Q: How does a small protein grip a site where greasy patches lie among arginines? It has to cover the hydrocarbon while leaving the charged groups with water or polar partners. The site here is on the core-binding domain of the tyrosine recombinase XerC from Pseudomonas aeruginosa.

The target sequence: MRADLDAFLEHLRSERQVSAHTLDGYRRDLLKILALAEKAGLSDWNALDTRSLRTFVARLHQQGQSSRSLARLLSATRGLYQYLL

The starting 74-residue minibinder: MSSLSKKEIIEDINELQRKFDVGALLKTWIRFKKKYGSEEKAKEALKRELESQGILGKDYEPLFEELEKKRRKQ

Folding the sequences together gives this model.
């Protein structure tokens, strides 16, 4: 899971004109999803399903993440899965 | 099943993101339509604002349609 995350972020840095600020935010957001997935016993991004994703987003929202921060987290997560296709 | 599962996650993310965006963006949409005087310019300004916050989308037209629909109901 971590290797795919790192490869995606490097792809954004080298092949897209994504600001350093956005890359830093995406990294933090994807590490939060990764930590929740690992705590749930997932070892592969393919094992994460829509139910788990909704649970993770709801948990982060309950823990105080703003709607704006969650919107960026969702953009980062979408980008990761598009890269993994 | 992996490619189909990834596509399902992407579709679910799009639905979730609309939930967070529509309510929060309505006031901004109304303001931008007044400020720019052109729907096309207002759309571009909103896209730039979202992108500056790291909220990247491929097709914003469904979001714009929902925002305009809600604006007309106000």
């Amino acid at each position: 899971m971590r290797a795919d995350l790192d490869a995606f972020l490097e792809h954004l840095r080298s092949e897209r004109q994504v600001s350093a600020h956005t890359l830093d935010g995406y990294r933090r957001d994807l590490l939060k999803i990764l930590a929740l997935a690992e705590k749930a016993g997932l070892s592969d991004w393919n094992a994460l399903d829509t139910r788990s994703l909704r649970t993770f987003v709801a948990r982060l929202h309950q823990q105080g993440q703003s709607s704006r921060s969650l919107a960026r987290l969702l953009s980062a997560t979408r980008g990761l899965y598009q890269y993994l296709l | 099943m992996s490619s189909l599962s990834k596509k399902e996650i992407i579709e679910d993310i799009n639905e979730l993101q609309r939930k967070f965006d529509v309510g929060a963006l309505l006031k901004t949409w109304i303001r931008f339509k007044k400020k720019y005087g052109s729907e096309e310019k207002a759309k571009e300004a909103l896209k730039r604002e979202l992108e500056s916050q790291g909220i990247l989308g491929k097709d914003y037209e469904p979001l714009f349609e929902e925002l305009e629909k809600k604006r007309r109901k106000q």

A: The structures here are models, so read every effect on binding as a prediction, not a measurement. The binder's first helix lays Ile9, Ile10, Ile13, Leu16 and Phe20 along a target surface that includes Leu53, Val57, Leu74 and Tyr81. Its second helix and the following loop meet target Arg68, Ser75 and Arg78.

Q: With that design as the parent, what does L56V do in the loop?

A: It ranks lower, so the parent stays. Binder Leu56 hydrogen-bonds through its backbone to target Ser75 and Arg78. Valine branches close to the backbone and might disturb that loop shape, but the variant cannot be placed reliably on the target, so this is conjecture.

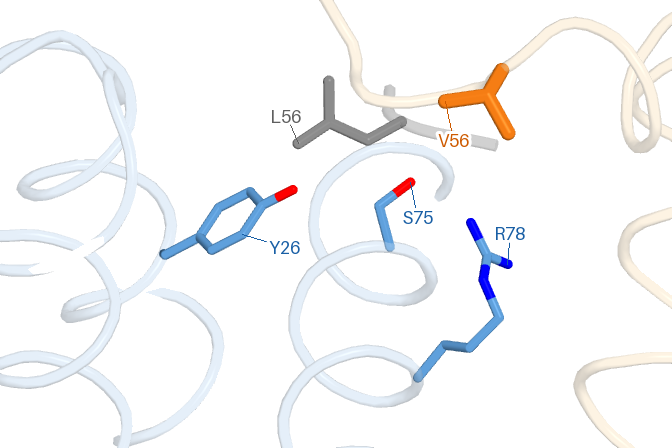
L56V laid onto the parent's pose, with the old side chain gray, the new one orange, and target Tyr26, Ser75 and Arg78 blue. Here and below, any dashes link polar atoms that lie close in one sampled model; the text goes by what most predictions agree on, which may be fewer bonds.

Q: What about D12A and A24D in the first helix, with K58V in the loop?

A: Computed binding goes up sharply, and this becomes the parent. Ala12 gives up a salt bridge to target Arg54 but still touches Thr50. Asp24 reaches target Ser67 and pairs with Arg68, while Val58 only grazes target Arg78, which gains a hydrogen bond from the backbone of binder Gly57. Removing a lysine near an arginine may ease repulsion, though no mutation can be credited separately.

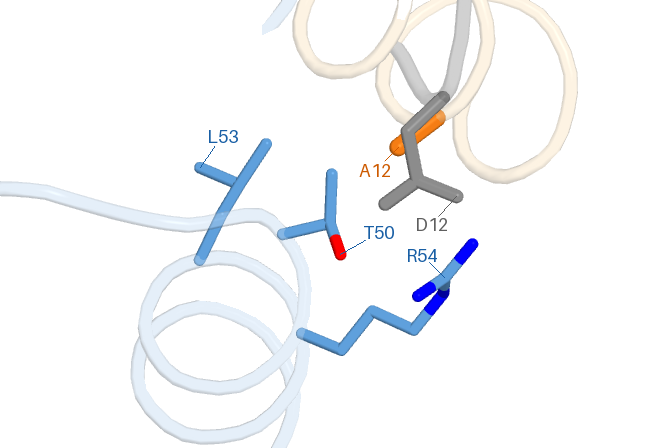
D12A beside target Thr50, Leu53 and Arg54.

Q: How does I10E fare?

A: It is expected to be a much weaker binder. Ile10 rests against target Arg78, Tyr81 and Gln82, whereas glutamate hardly engages them, and binder Ile9 loses contacts too. A nearby arginine apparently cannot repay the loss of hydrophobic surface.

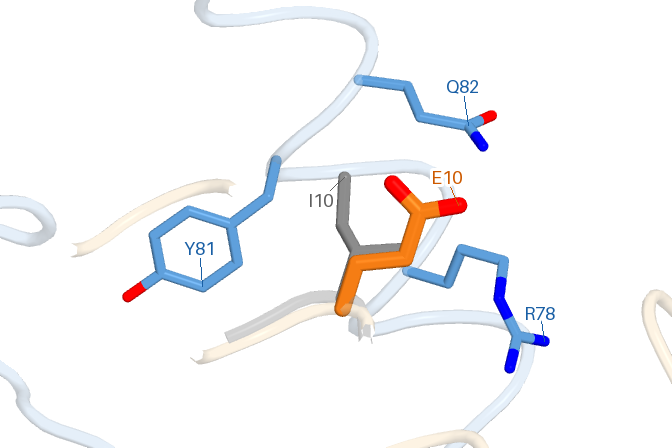
I10E with target Arg78, Tyr81 and Gln82.

Q: And I10M, at the same position?

A: This mutation is expected to hurt, so Ile10 stays. Methionine reaches the same target residues, although binder Ile9 loses touch with target Asp49. The contacts explain little, but a flexible chain may pay more to settle into place than isoleucine does.

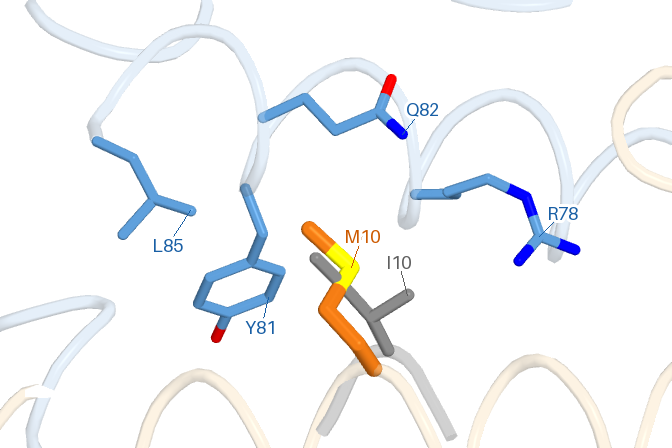
I10M among target Arg78, Tyr81, Gln82 and Leu85.

Q: What happens with I13H, L16W and Q17Y, in the middle of the first helix?

A: The variant ranks far lower. The binder shifts: His13 loses target Leu53, Thr77 and Arg78, and Trp16 moves toward target His61, Ser67 and Leu70. Tyr17 lacks the hydrogen bonds that Gln17 makes to target Ala71, Ser75 and Arg78. Together the rings probably cannot fit the original arrangement.

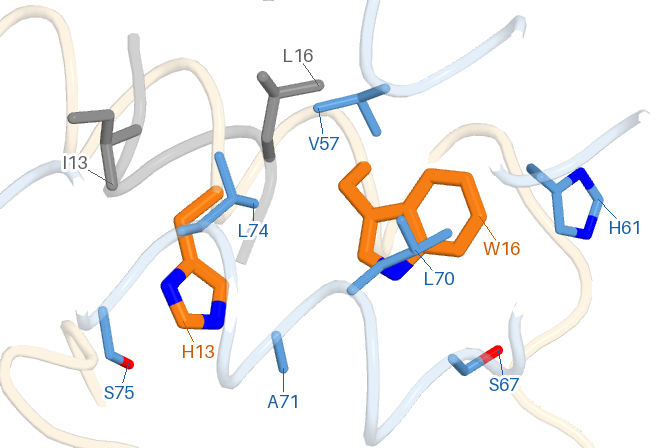
L16W and I13H near target Val57, His61, Leu70, Ala71 and Leu74.

Q: What comes of pairing L16I with Q53N in the second helix?

A: Computed binding goes down steeply. Ile16 keeps target Leu53, Arg54 and Leu74 but loses Val57. Binder Gln53 lies against target Arg68 and hydrogen-bonds to it, and asparagine, a carbon shorter, seems unable to reach properly. Either loss could contribute.

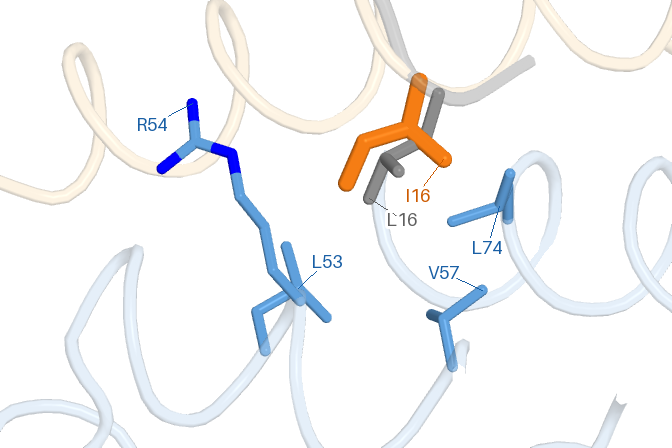
L16I beside target Leu53, Arg54, Val57 and Leu74.

Q: How do A12D, Q17I and D24R compare with the parent?

A: The variant ranks about level, and the parent is kept. Asp12 restores the salt bridge to target Arg54. Ile17 touches target Leu74 without glutamine's hydrogen bonds, and Arg24 lies against target Ser67 and Arg68 with no salt bridge. Gains may offset losses, or these polar contacts may be worth little once the cost of shedding water is paid.

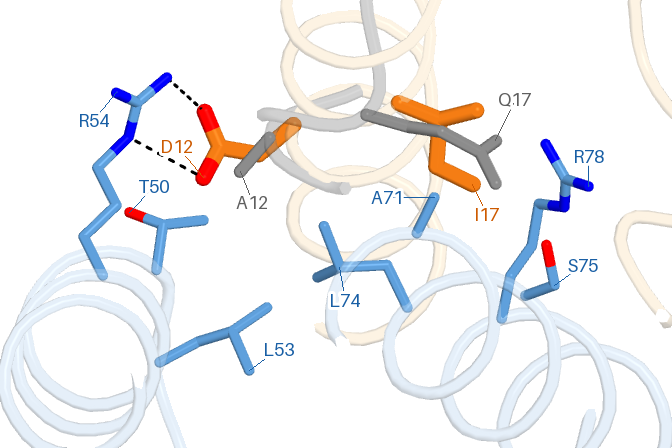
Q17I and A12D with target Thr50, Arg54, Leu74, Ser75 and Arg78.

Q: And L16I together with Q17E and D24G?

A: Computed binding is essentially unchanged, and none is carried forward. Ile16 loses target Val57 and Leu74, while Glu17 trades glutamine's contacts for a salt bridge to target Arg78. Gly24 gives up the pairing with target Arg68, which binder Thr28 and Glu49 now engage. Since L16I is tolerated here, Q53N looks the likelier cause of the earlier drop, though the accompanying mutations could be compensating.

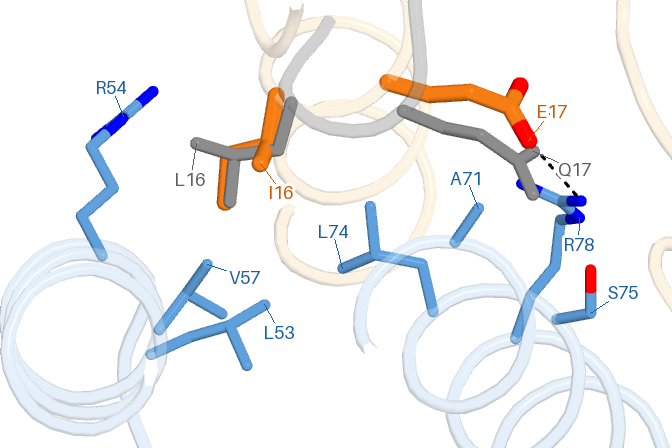
L16I and Q17E near target Leu53, Arg54, Leu74 and Arg78.

Q: What does Q53N do alongside G54Y in the loop?

A: The pair is expected to hurt badly. Asn53 has no lasting contact with the target, and binder Ile55 also loses target Arg68. Tyr54 keeps the backbone hydrogen bond to target Tyr26 and adds contact with Thr22. This again suggests that glutamine's reach matters, but replacing glycine could also strain the loop.

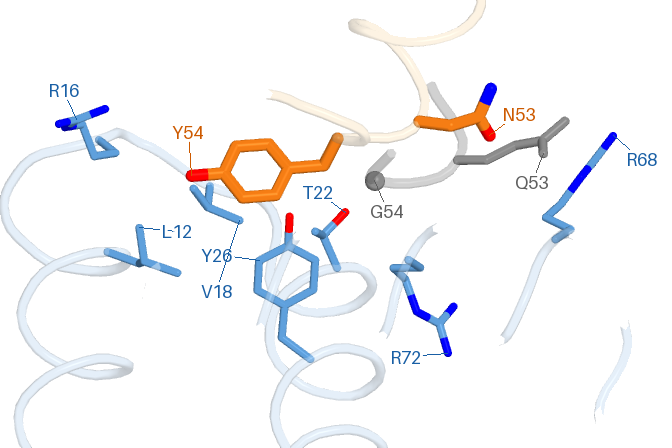
G54Y and Q53N with target Thr22, Tyr26, Arg68 and Arg72.

Q: Where does a variant with F20H, E49W and G57E rank?

A: Far lower than the parent. Binder Phe20 covers target Val57, His61, Ser67, Leu70 and Leu74, and the smaller, more polar histidine holds none of them steadily. Trp49 leans on target Arg68, which loses its salt bridge to binder Asp24, and Glu57 lacks glycine's backbone bond to target Arg78. Uncovering the hydrophobic patch is a plausible cause, though not an isolated one.

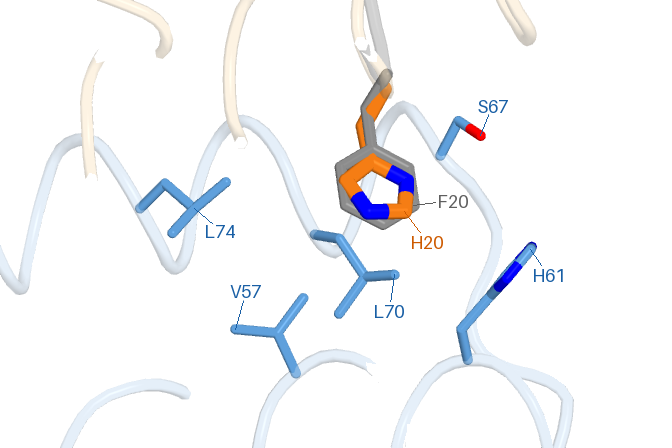
F20H facing target Val57, His61, Ser67, Leu70 and Leu74.

Q: What about I9L with D24A?

A: This is expected to be a stronger binder, and it becomes the parent. Leu9 keeps target Thr50, Leu53 and Tyr81 while letting go of Leu48 and Asp49, and binder Gln17 settles against target Ala71. Ala24 forfeits the salt bridge to target Arg68, so that pairing appears dispensable. Leucine may fit its patch better, but the contacts do not clearly explain the gain.

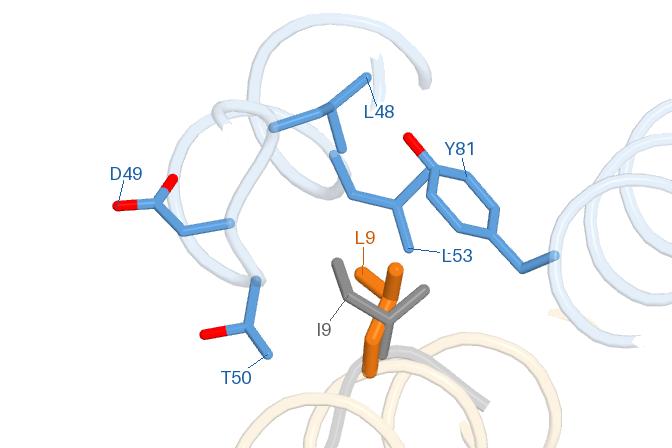
I9L among target Leu48, Asp49, Thr50, Leu53 and Tyr81.

Q: What does adding a hydroxyl through F20Y do?

A: Computed binding goes down. Tyr20 still meets target Val57, His61, Ser67 and Leu70, but no longer Leu74. The hydroxyl needs room and a polar partner, which may draw the ring away from that leucine.

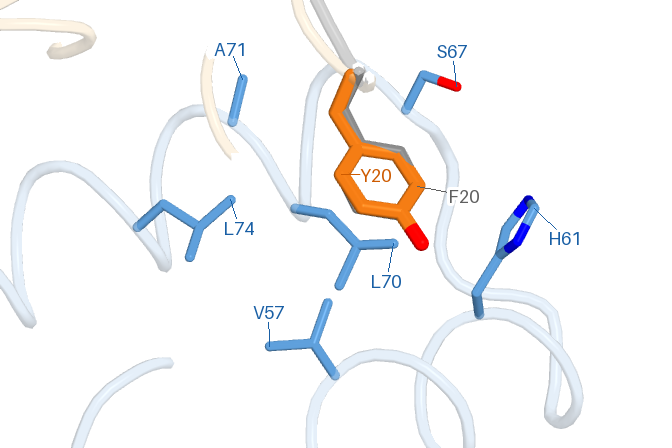
F20Y beside target Val57, His61, Leu70 and Leu74.

Q: And I13E combined with F20V?

A: That variant is expected to be a far weaker binder. The models give it no dependable placement, so its contacts are unknown. In the parent, Ile13 and Phe20 both touch target Leu74. Putting a charge at one position and shrinking the other probably dismantles the hydrophobic center of the interface.

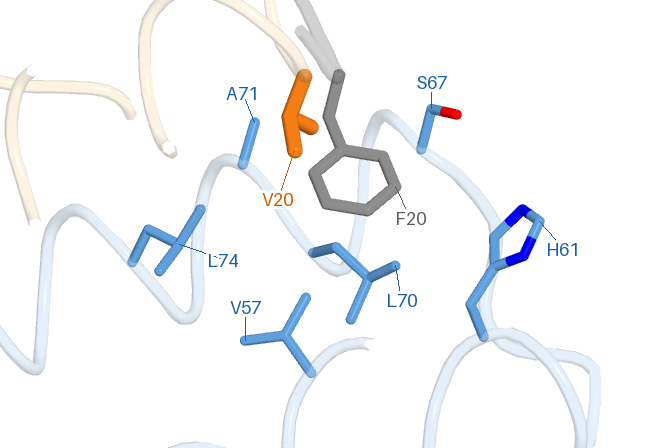
F20V with target Val57, His61, Leu70 and Leu74.

Q: How does I13W do alone?

A: It ranks much lower. Tryptophan retains target Leu53, Leu74, Thr77 and Arg78, adds Tyr81, and hydrogen-bonds to the Leu74 backbone. However, binder Gln17 loses its hydrogen bond to target Arg78. The large ring may crowd a space suited to isoleucine: extra contacts need not mean a better fit.

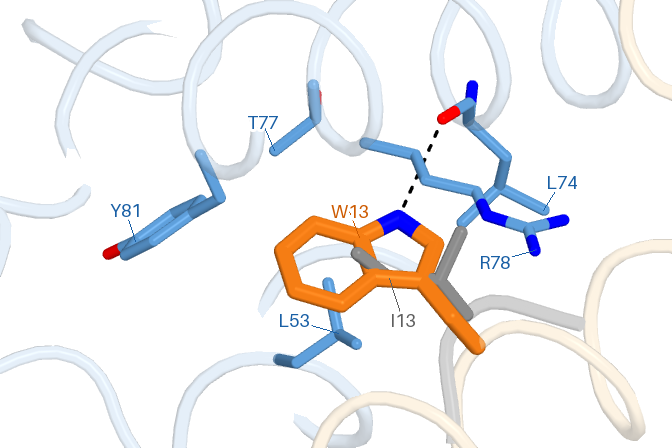
I13W among target Leu53, Leu74, Thr77, Arg78 and Tyr81.

Q: What is the effect of D21L, further along the first helix?

A: It is expected to help greatly, and the variant becomes the parent. Asp21 only brushes target Ala71, whereas leucine rests against it. An alanine methyl offers nothing to a carboxylate, so the gain probably comes from covering it with hydrocarbon and removing a charge from the edge of the hydrophobic patch.

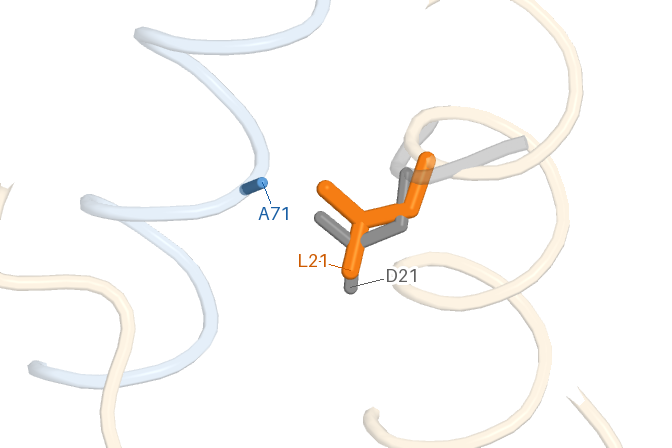
D21L next to target Ala71.

Q: What about Q17E with L56P?

A: Computed binding goes down, so neither is kept. Glu17 forms a salt bridge with target Arg78 but loses the hydrogen bonds to Ala71 and Ser75. Proline has no backbone NH, which may explain why Pro56 bonds to target Arg78 but not Ser75. Binder Gly57 also loses its bond to that arginine.

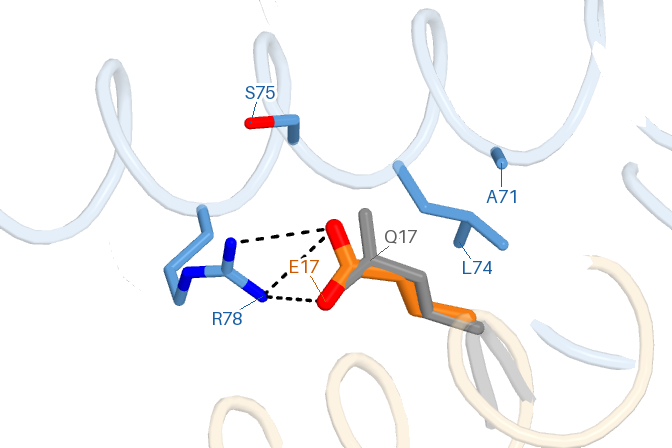
Q17E with target Ala71, Leu74, Ser75 and Arg78.

Q: And N14E, F20W and Q53F together?

A: The combination ranks lower. Asn14 hydrogen-bonds to target Arg78, which Glu14 scarcely reaches despite its charge. Trp20, like tyrosine, misses target Leu74, and Phe53 lies against target Arg68 without glutamine's hydrogen bond. Any of these losses could be responsible.

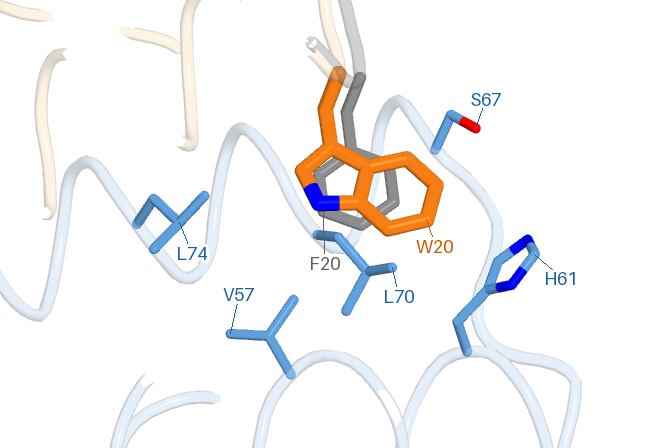
F20W facing target Val57, His61, Ser67, Leu70 and Leu74.

Q: Which design ranks highest overall?

A: The one that differs from the start by I9L, D12A, D21L and K58V, with position 24 back at alanine. It is expected to be a much stronger binder than the start, and its interface is modeled with confidence.

Its sequence: MSSLSKKELIEAINELQRKFLVGALLKTWIRFKKKYGSEEKAKEALKRELESQGILGVDYEPLFEELEKKRRKQ

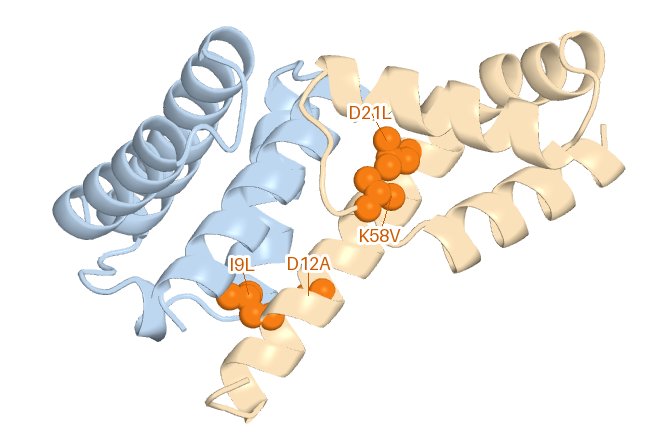
The final complex, with the target pale blue, the binder pale orange, and side chains that differ from the start as orange spheres.

Q: So what does this target want from a binder?

A: The predictions favor a helix with a closely fitted hydrophobic face. Binder Leu9, Ile10, Ile13 and Leu16 supply aliphatic chains around target Leu53, Leu74, Arg78 and Tyr81. Binder Phe20 spans target Val57 to Leu74 with a plain aromatic ring, and Leu21, the only gain traced to a single mutation, covers target Ala71. Binder Ala12 and Val58 are favored only as part of a group.

Around that face, they favor polar groups with the right reach: binder Asn14 and Gln17 toward target Arg78, binder Gln53 toward target Arg68, and a loop backbone free to bond with target Tyr26, Ser75 and Arg78. Position 17 tolerates some substitutions in combination.

They disfavor glutamate or methionine at binder position 10, bulk at 13 and valine at 56, and every variant that replaces Ile13, Phe20 or Gln53 ranks lower. Despite the target's arginines, adding acidic residues is no dependable route to stronger predicted binding.